# Side-chain substitutions in a minibinder against a Burkholderia DNA-binding protein

The target is a DNA-binding protein from Burkholderia.

Target sequence: MSERNPETFQELQARLKSVVEAAEIARKREAADAIQAIRQIVLQYGISAEDIFGRARPNGGRRKRRGPVAPKYRNPETGVTWTGRGKPPQWIAGRNRDLFLITA

Starting binder sequence: SNRFSDEDIEFTARVAAEIERKIRNGEGPGLAARALSEFEAILRRFMSRDDMRRYLERLPRVREADRRAEARRRAQ

Backbone model:
């Protein structure tokens, strides 16, 4: 906006439309940020994904014995945990795991 | 305004019920209390009044479903 010419009706309408569109984009971004932050809480505190995301069981009813696995390692700076199974997270990869071991 | 989708509201309510279940059952009570505190801070920061209303309307049904599921697991 370069100078102080009064805005025409059409310019005001265009600006209002632009603000509404920007508000919608911001609204979606803020919700996505909140959901991502909640997902980090789920991971950080070991909240079960099966209980949250429903019954994503295979058809046929056969149980895949995947009972909860207690975390073995914890990042003391962030509180993020890891079971010690599968691919190690970045914060523990290539480091002495004993430094992160959860004790009693 | 409604920032959260219906799916987001449902997910949020399920997380709340699971944290409450862990507290109720003594499953890592110190960690569960910290999880609840951080969870509530996120809701205060990001939820509009409309989102909070929708969440609070949905939460009792999610809590009830969670308690029923827990009772079924205990009976098996």
């Amino acid at each position: 906006m370069s100078e102080r010419n009064p805005e025409t009706f059409q310019e005001l309408q265009a600006r209002l439309k632009s603000v509404v569109e920007a508000a919608e984009i911001a609204r979606k971004r803020e919700a996505a940020d909140a959901i991502q932050a909640i997902r980090q809480i789920v991971l950080q505190y070991g909240i079960s994904a099966e209980d949250i995301f429903g019954r994503a069981r295979p058809n046929g009813g056969r149980r895949k014995r995947r009972g909860p696995v207690a975390p073995k390692y914890r990042n003391p700076e962030t509180g993020v945990t890891w079971t010690g199974r599968g691919k190690p997270p970045q914060w523990i990869a290539g480091r002495n795991r004993d430094l992160f071991l959860i004790t009693a | 305004s409604n920032r959260f989708s219906d799916e987001d509201i449902e997910f949020t309510a399920r997380v709340a019920a699971e944290i409450e279940r862990k507290i109720r059952n003594g499953e890592g009570p110190g960690l569960a209390a910290r999880a609840l505190s951080e969870f509530e801070a996120i809701l205060r920061r990001f939820m509009s009044r409309d989102d909070m209303r929708r969440y609070l309307e949905r939460l009792p049904r999610v809590r009830e479903a969670d308690r029923r599921a827990e009772a079924r697991r205990r009976a098996q």

Every structure and binding effect described here comes from computation, not measurement.

## 1. Lysine 22 to aspartate

Put simply, changing lysine 22 to aspartate is predicted to make the binder stick less tightly. In the starting sequence, our template, Lys22 on helix 1 rests against target Ile47. The variant cannot be placed reliably, but aspartate is shorter and may bring unwelcome negative charge near target Asp51. The template stays.

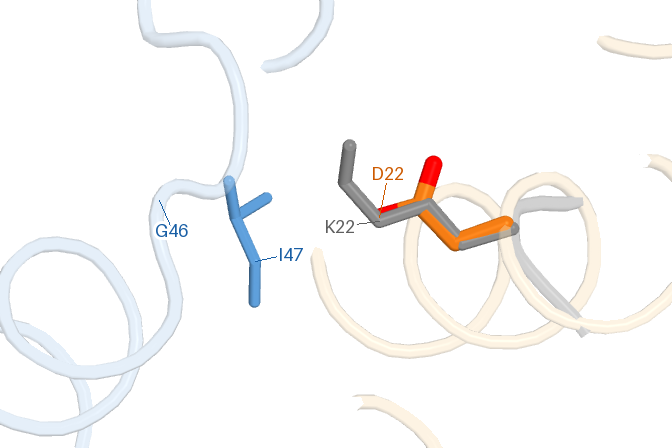
Lysine 22 to aspartate, overlaid on the template's pose near target Gly46 and Ile47, with the old side chain gray, the new one orange and target residues blue. Here and below, any dashes link polar atoms that lie close in one sampled model; the description keeps to bonds found in a majority of the models.

## 2. Aspartate 8 to tyrosine, alanine 35 to leucine

For aspartate 8 to tyrosine with alanine 35 to leucine, the prediction is sharply reduced binding. In the template, Asp8 on helix 1 touches target Ile35, and Ala35 on helix 2 touches target Tyr45. Either larger replacement could crowd the interface, but the variant has no dependable pose and the effects cannot be separated. Neither is kept.

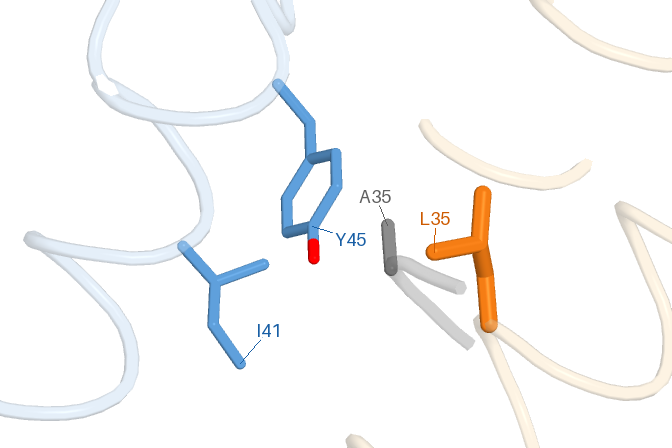
Alanine 35 to leucine, overlaid on the template's pose beside target Ile41 and Tyr45.

## 3. Glutamate 38 to leucine

The computed effect of glutamate 38 to leucine is strongly unfavorable for binding. Binder Glu38, on helix 2, lies against target Ile41 and Tyr45 and hydrogen-bonds to the tyrosine. Leucine's side chain cannot make that bond, a plausible cost, although the variant's placement is uncertain. Glutamate stays.

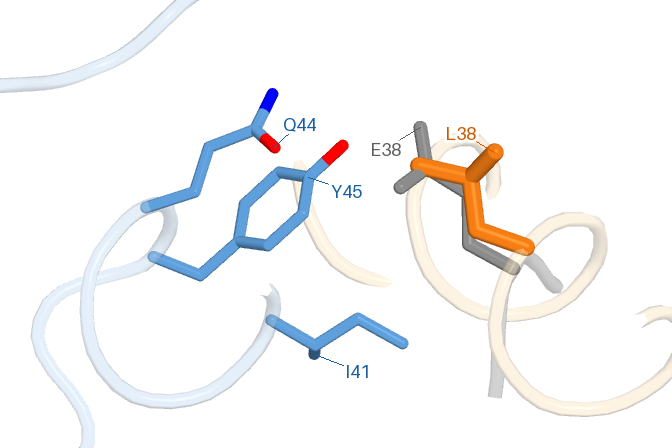
Glutamate 38 to leucine, overlaid on the template's pose near target Ile41, Gln44 and Tyr45.

## 4. Glutamate 18 to alanine

Change glutamate 18 to alanine and you get a large improvement in predicted binding. Binder Glu18, on helix 1, touches target Ile47 and Asp51, putting like charges close together. Alanine keeps the Asp51 contact without the charge.

Binder Lys22 now forms a salt bridge with that aspartate, binder Arg21 hydrogen-bonds to its backbone, and binder Arg14 reaches target Phe53. Removing the repulsion probably lets these basic neighbors engage. This design becomes the template.

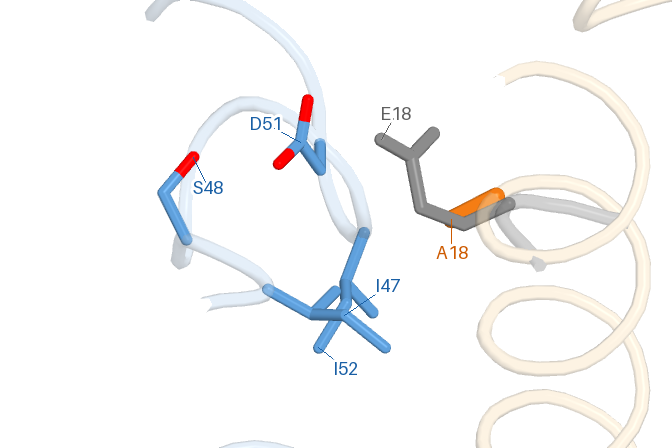
Glutamate 18 to alanine, with target Ile47, Ser48, Asp51 and Ile52.

## 5. Arginine 3 to leucine, leucine 31 to lysine

The binder takes arginine 3 to leucine and leucine 31 to lysine, and what follows is no net effect on modelled binding. In the binder's N-terminal loop, Arg3 touches target Arg27 and forms a salt bridge with target Glu30. Leu3 gives up the bridge but contacts target Arg27, Glu30 and Ala31, adding a backbone hydrogen bond to Arg27, perhaps an even trade. Binder Lys31 still meets target Tyr45. Neither substitution is kept.

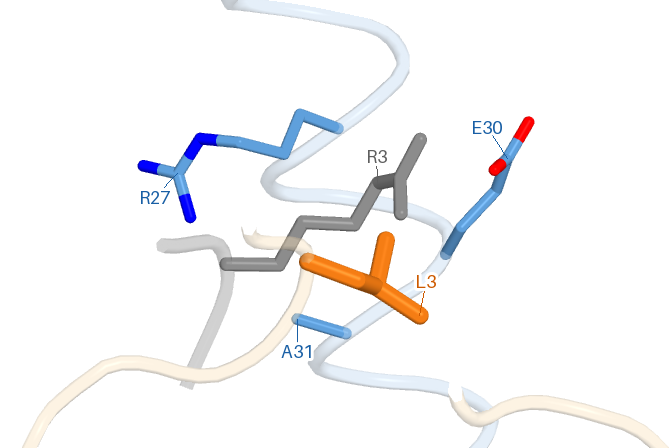
Arginine 3 to leucine, with target Arg27, Glu30 and Ala31.

## 6. Isoleucine 42 to valine

The isoleucine 42 to valine design seems to have about the same predicted affinity as the template. On helix 2, the shorter side chain keeps target Ala37 and Ile38 but no longer reaches Ala34 or Ile41, suggesting that this extra reach matters little. Isoleucine stays.

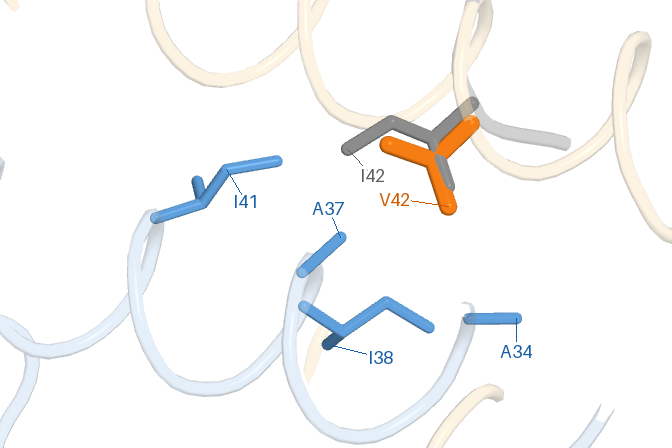
Isoleucine 42 to valine, with target Ala34, Ala37, Ile38 and Ile41.

## 7. Leucine 31 to lysine

On its own, leucine 31 to lysine is expected to leave the binder sticking much as before. Both side chains lean on target Tyr45 from helix 2, lysine presumably through its methylene groups. This also suggests that design 5 hides no large opposing effects. The template is unchanged.

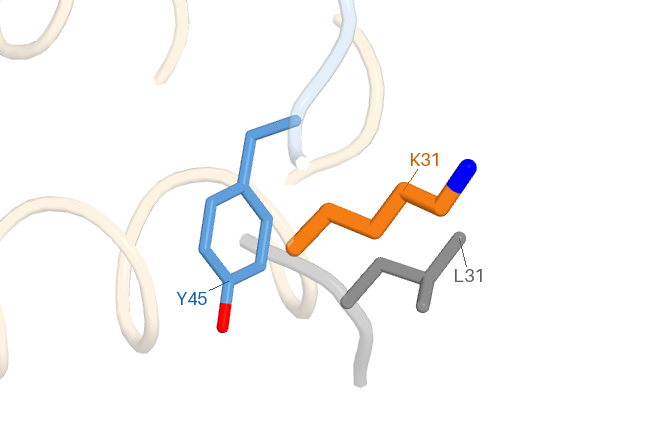
Leucine 31 to lysine, beside target Tyr45.

## 8. Phenylalanine 39 to valine

For phenylalanine 39 to valine, the prediction is essentially unchanged binding. This helix 2 position still touches target Ile38 and adds Ile41. Meanwhile, binder Phe11 loses target Ile38, and binder Lys22 shifts its packing from target Ile47 to Asp51. The ring at position 39 appears dispensable, but valine is not adopted.

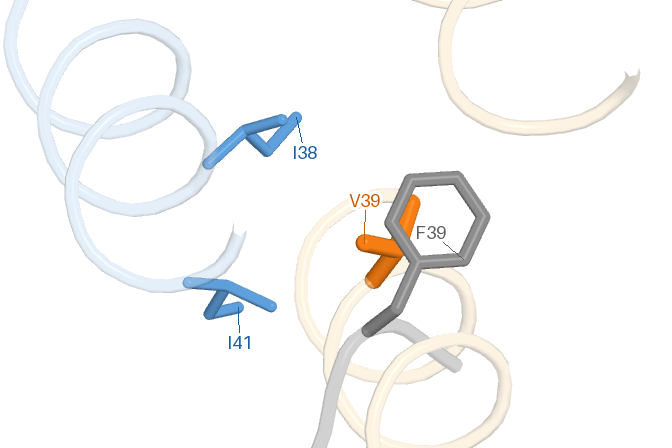
Phenylalanine 39 to valine, with target Ile38 and Ile41.

## 9. Valine 15 to isoleucine, arginine 34 to leucine

The computed effect of valine 15 to isoleucine with arginine 34 to leucine is strongly unfavorable. Binder Ile15, on helix 1, retains target Ile38, Val42 and Ile52, and binder Leu34, on helix 2, retains target Tyr45. Binder Phe11 loses target Ile38, but design 8 tolerates that loss, so the contacts do not explain the drop. Both substitutions are set aside.

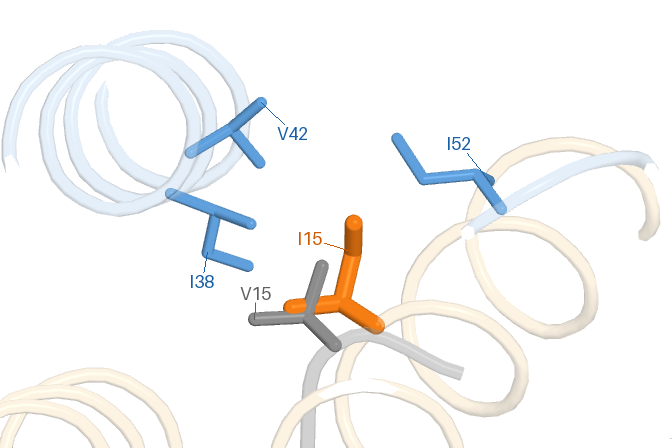
Valine 15 to isoleucine, with target Ile38, Val42 and Ile52.

## 10. Leucine 31 to tryptophan

Change leucine 31 to tryptophan and you get no real shift in predicted binding. The indole keeps target Tyr45 and extends to target Arg74 and Gly79. Binder Arg34 trades its contact with target Tyr45 for a hydrogen bond to the backbone of target Thr78. The wider footprint brings no evident benefit, and the template stays.

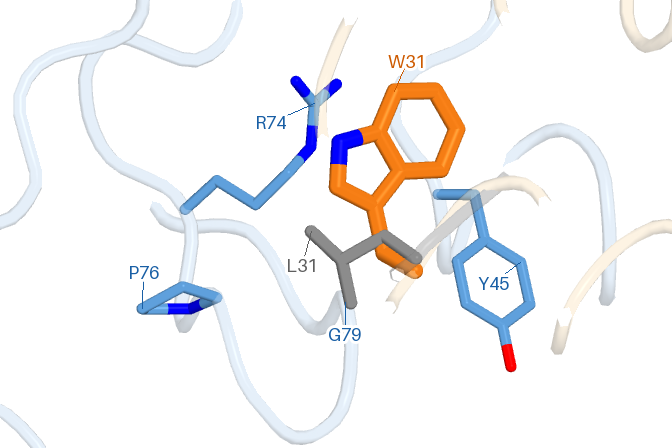
Leucine 31 to tryptophan, with the old binder overlaid on the new pose near target Tyr45, Arg74, Pro76 and Gly79.

## 11. Phenylalanine 11 to arginine

The substitution here is phenylalanine 11 to arginine, and what follows is severe impairment of modelled binding. From helix 1, Phe11 nestles among target Ile35, Ile38, Arg39, Ile52 and Phe53. The variant has no trustworthy pose, but a positive charge probably suits this largely hydrophobic patch poorly, especially beside another arginine. Phenylalanine stays.

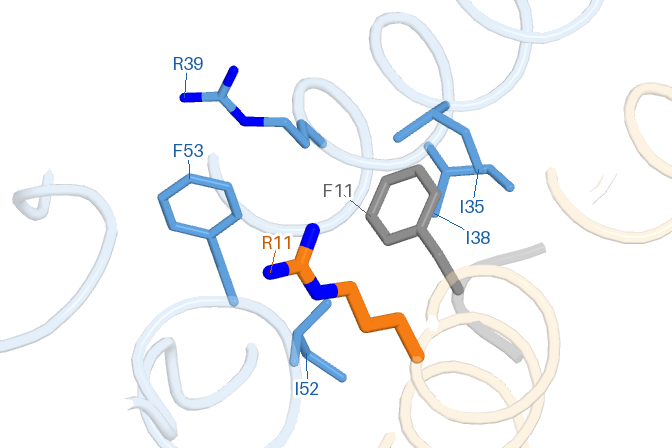
Phenylalanine 11 to arginine, with target Ile35, Ile38, Arg39, Ile52 and Phe53.

## 12. Leucine 31 to serine, glutamate 38 to isoleucine

With leucine 31 to serine and glutamate 38 to isoleucine, predicted affinity is lower than the template's. Binder Ser31 only grazes target Tyr45, while binder Ile38 contacts target Ile41 and Tyr45 without the hydrogen bond. That missing bond fits design 3, though serine may share the cost. Neither is kept.

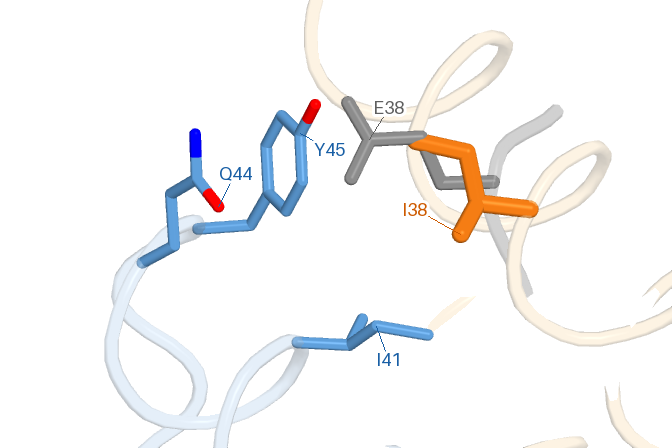
Glutamate 38 to isoleucine, with target Ile41, Gln44 and Tyr45.

## 13. Leucine 31 to phenylalanine

Put simply, leucine 31 to phenylalanine is predicted to leave the binder sticking about as tightly. The ring still meets target Tyr45. Binder Glu38 loses its packing against target Ile41 and Tyr45, and binder Arg3 comes near the like-charged target Arg27, without apparent net cost. Leucine stays.

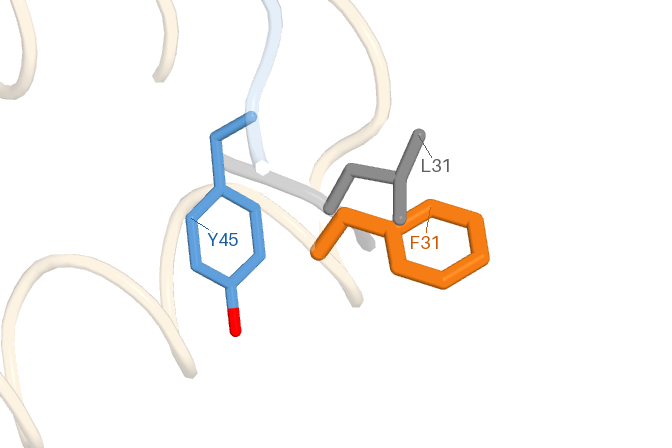
Leucine 31 to phenylalanine, beside target Tyr45.

## 14. Arginine 3 to glutamate, alanine 35 to lysine

For arginine 3 to glutamate with alanine 35 to lysine, the prediction is greatly reduced binding. Binder position 3 switches its salt bridge from target Glu30 to Arg27. Binder Lys35 scarcely meets target Tyr45, and binder Glu38 loses target Ile41. As in design 2, position 35 may lack room for a large side chain, but neither design isolates it. The template stands.

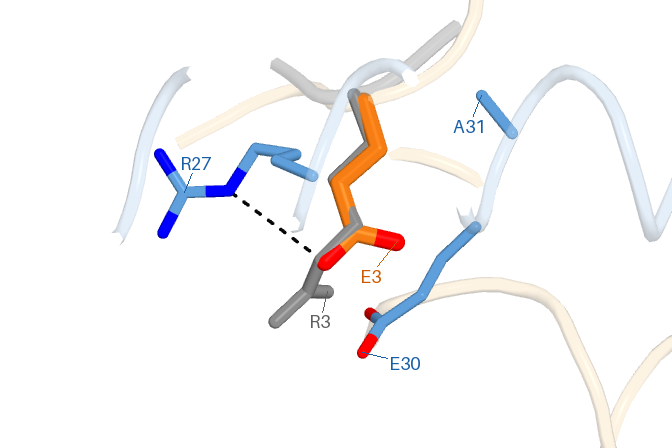
Arginine 3 to glutamate, with target Arg27, Glu30 and Ala31.

## 15. Arginine 3 to tyrosine

The computed effect of arginine 3 to tyrosine is favorable for binding. The salt bridge to target Glu30 goes, but tyrosine lies along target Glu24, Arg27 and Lys28 and hydrogen-bonds to Glu24. A ring with a polar tip plausibly suits these long, charged side chains. Although binder Phe4 loses target Ala34, this design becomes the template, carrying Ala18 with it.

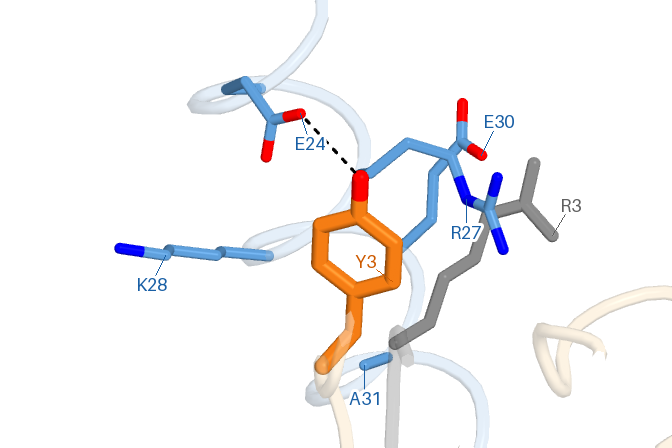
Arginine 3 to tyrosine, with target Glu24, Arg27, Lys28, Glu30 and Ala31.

## 16. Arginine 34 to tryptophan, phenylalanine 39 to tyrosine

Introduce arginine 34 to tryptophan with phenylalanine 39 to tyrosine and you get a decline in predicted binding. Binder Trp34 hardly reaches target Tyr45, while binder Tyr39 keeps target Ile38. Binder Lys22 gains packing against target Asp51, but binder Glu38 no longer rests on target Ile41 and Tyr45, and binder Ile42 loses target Ala34. Added bulk at either site may unsettle helix 2. Neither substitution is kept.

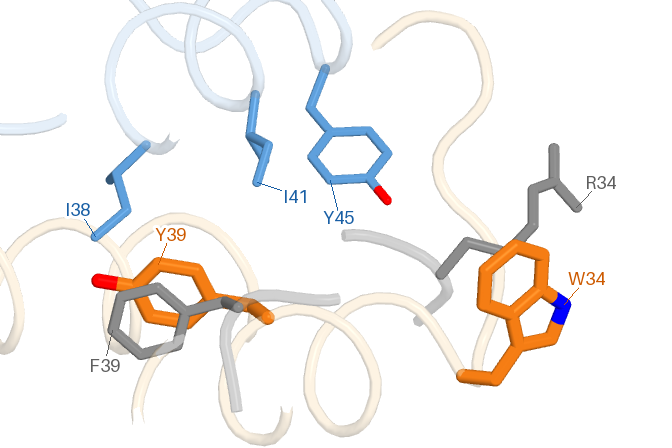
Phenylalanine 39 to tyrosine and arginine 34 to tryptophan, with target Ile38, Ile41 and Tyr45.

## 17. Alanine 32 to methionine, phenylalanine 39 to leucine

The binder takes alanine 32 to methionine and phenylalanine 39 to leucine, and what follows is enhanced binding in the model. On helix 2, Ala32 has no consistent target contact, whereas methionine reaches target Tyr45 and Ile47. Binder Leu39 keeps target Ile38, and binder Lys22 moves its packing from target Ile47 to Asp51. The new hydrophobic contact is an attractive explanation, but neither substitution is tested alone. Both enter the template.

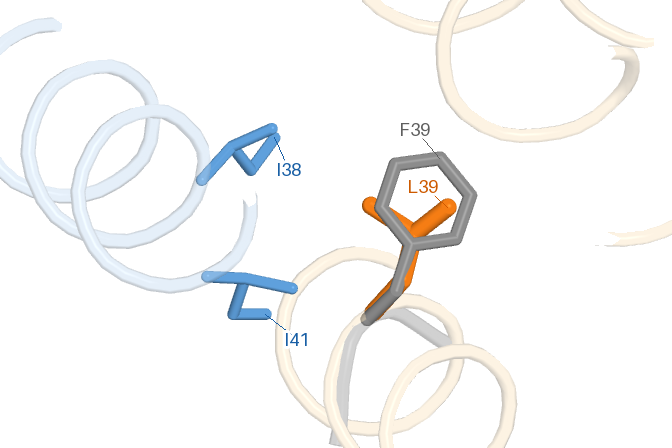
Phenylalanine 39 to leucine, with target Ile38 and Ile41.

## 18. Phenylalanine 4 to aspartate, leucine 39 to isoleucine

With phenylalanine 4 to aspartate and leucine 39 to isoleucine, expected affinity is lower than the template's. Binder Phe4 covers target Ala31 and Ile35, whereas aspartate only brushes target Lys28, and neighboring Tyr3 loses target Glu24 and Arg27. Binder Ile39 keeps target Ile38 and adds Ile41, and binder Arg73 meets target Arg55. The losses suggest a loosened N-terminal loop, though isoleucine may contribute. Neither is kept.

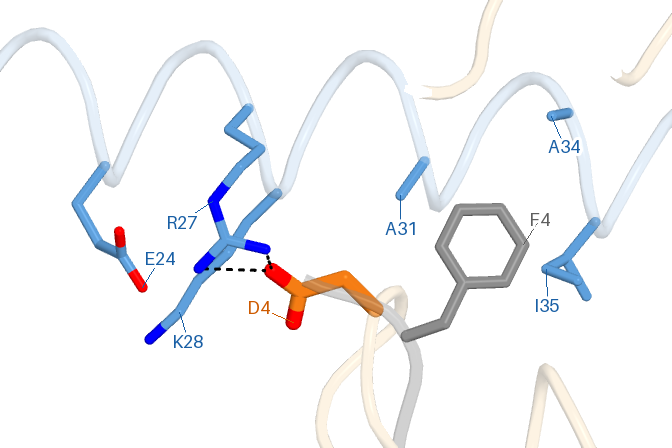
Phenylalanine 4 to aspartate, with target Glu24, Arg27, Lys28, Ala31, Ala34 and Ile35.

## What this target wants from a binder

Design 17 ranks best, with a confidently modelled interface and far better predicted binding than the start. It carries arginine 3 to tyrosine, glutamate 18 to alanine, alanine 32 to methionine and phenylalanine 39 to leucine.

Final binder sequence: SNYFSDEDIEFTARVAAAIERKIRNGEGPGLMARALSELEAILRRFMSRDDMRRYLERLPRVREADRRAEARRRAQ

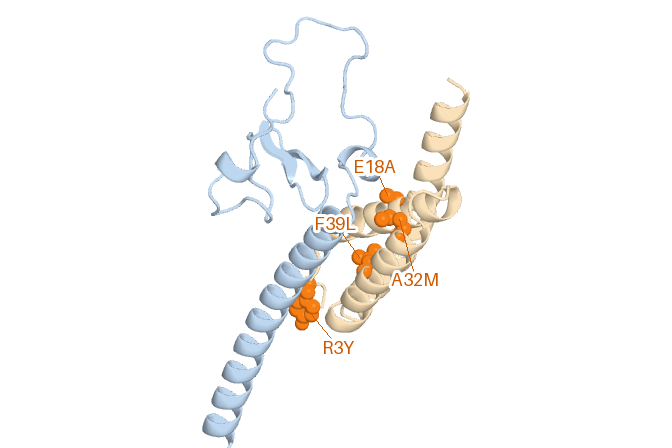
The final complex, with the target pale blue, the binder pale orange and side chains that differ from the start as orange spheres.

The predictions favor hydrophobic cover over target Ile38, Val42, Ile52 and Phe53, supplied largely by binder Phe11 and Val15. Near target Asp51, they favor a small, uncharged residue at binder position 18, with basic Arg21 and Lys22 alongside. Around target Tyr45, the preferred binder has hydrogen-bonding Glu38 and, on evidence from paired substitutions only, small Ala35 and Met32 together with Leu39. In the binder's loop, tyrosine does best of the residues tried at position 3, and position 4 probably needs a hydrophobic side chain.

Binder position 31 tolerates lysine or large aromatics, and positions 39 and 42 tolerate valine, all without predicted gain. The predictions argue against acidic residues at binder positions 18 and 22, arginine at 11 and aliphatic replacements at 38. They also disfavor Ile15 combined with Leu34, and Trp34 combined with Tyr39, although the responsible member of each pair is unresolved.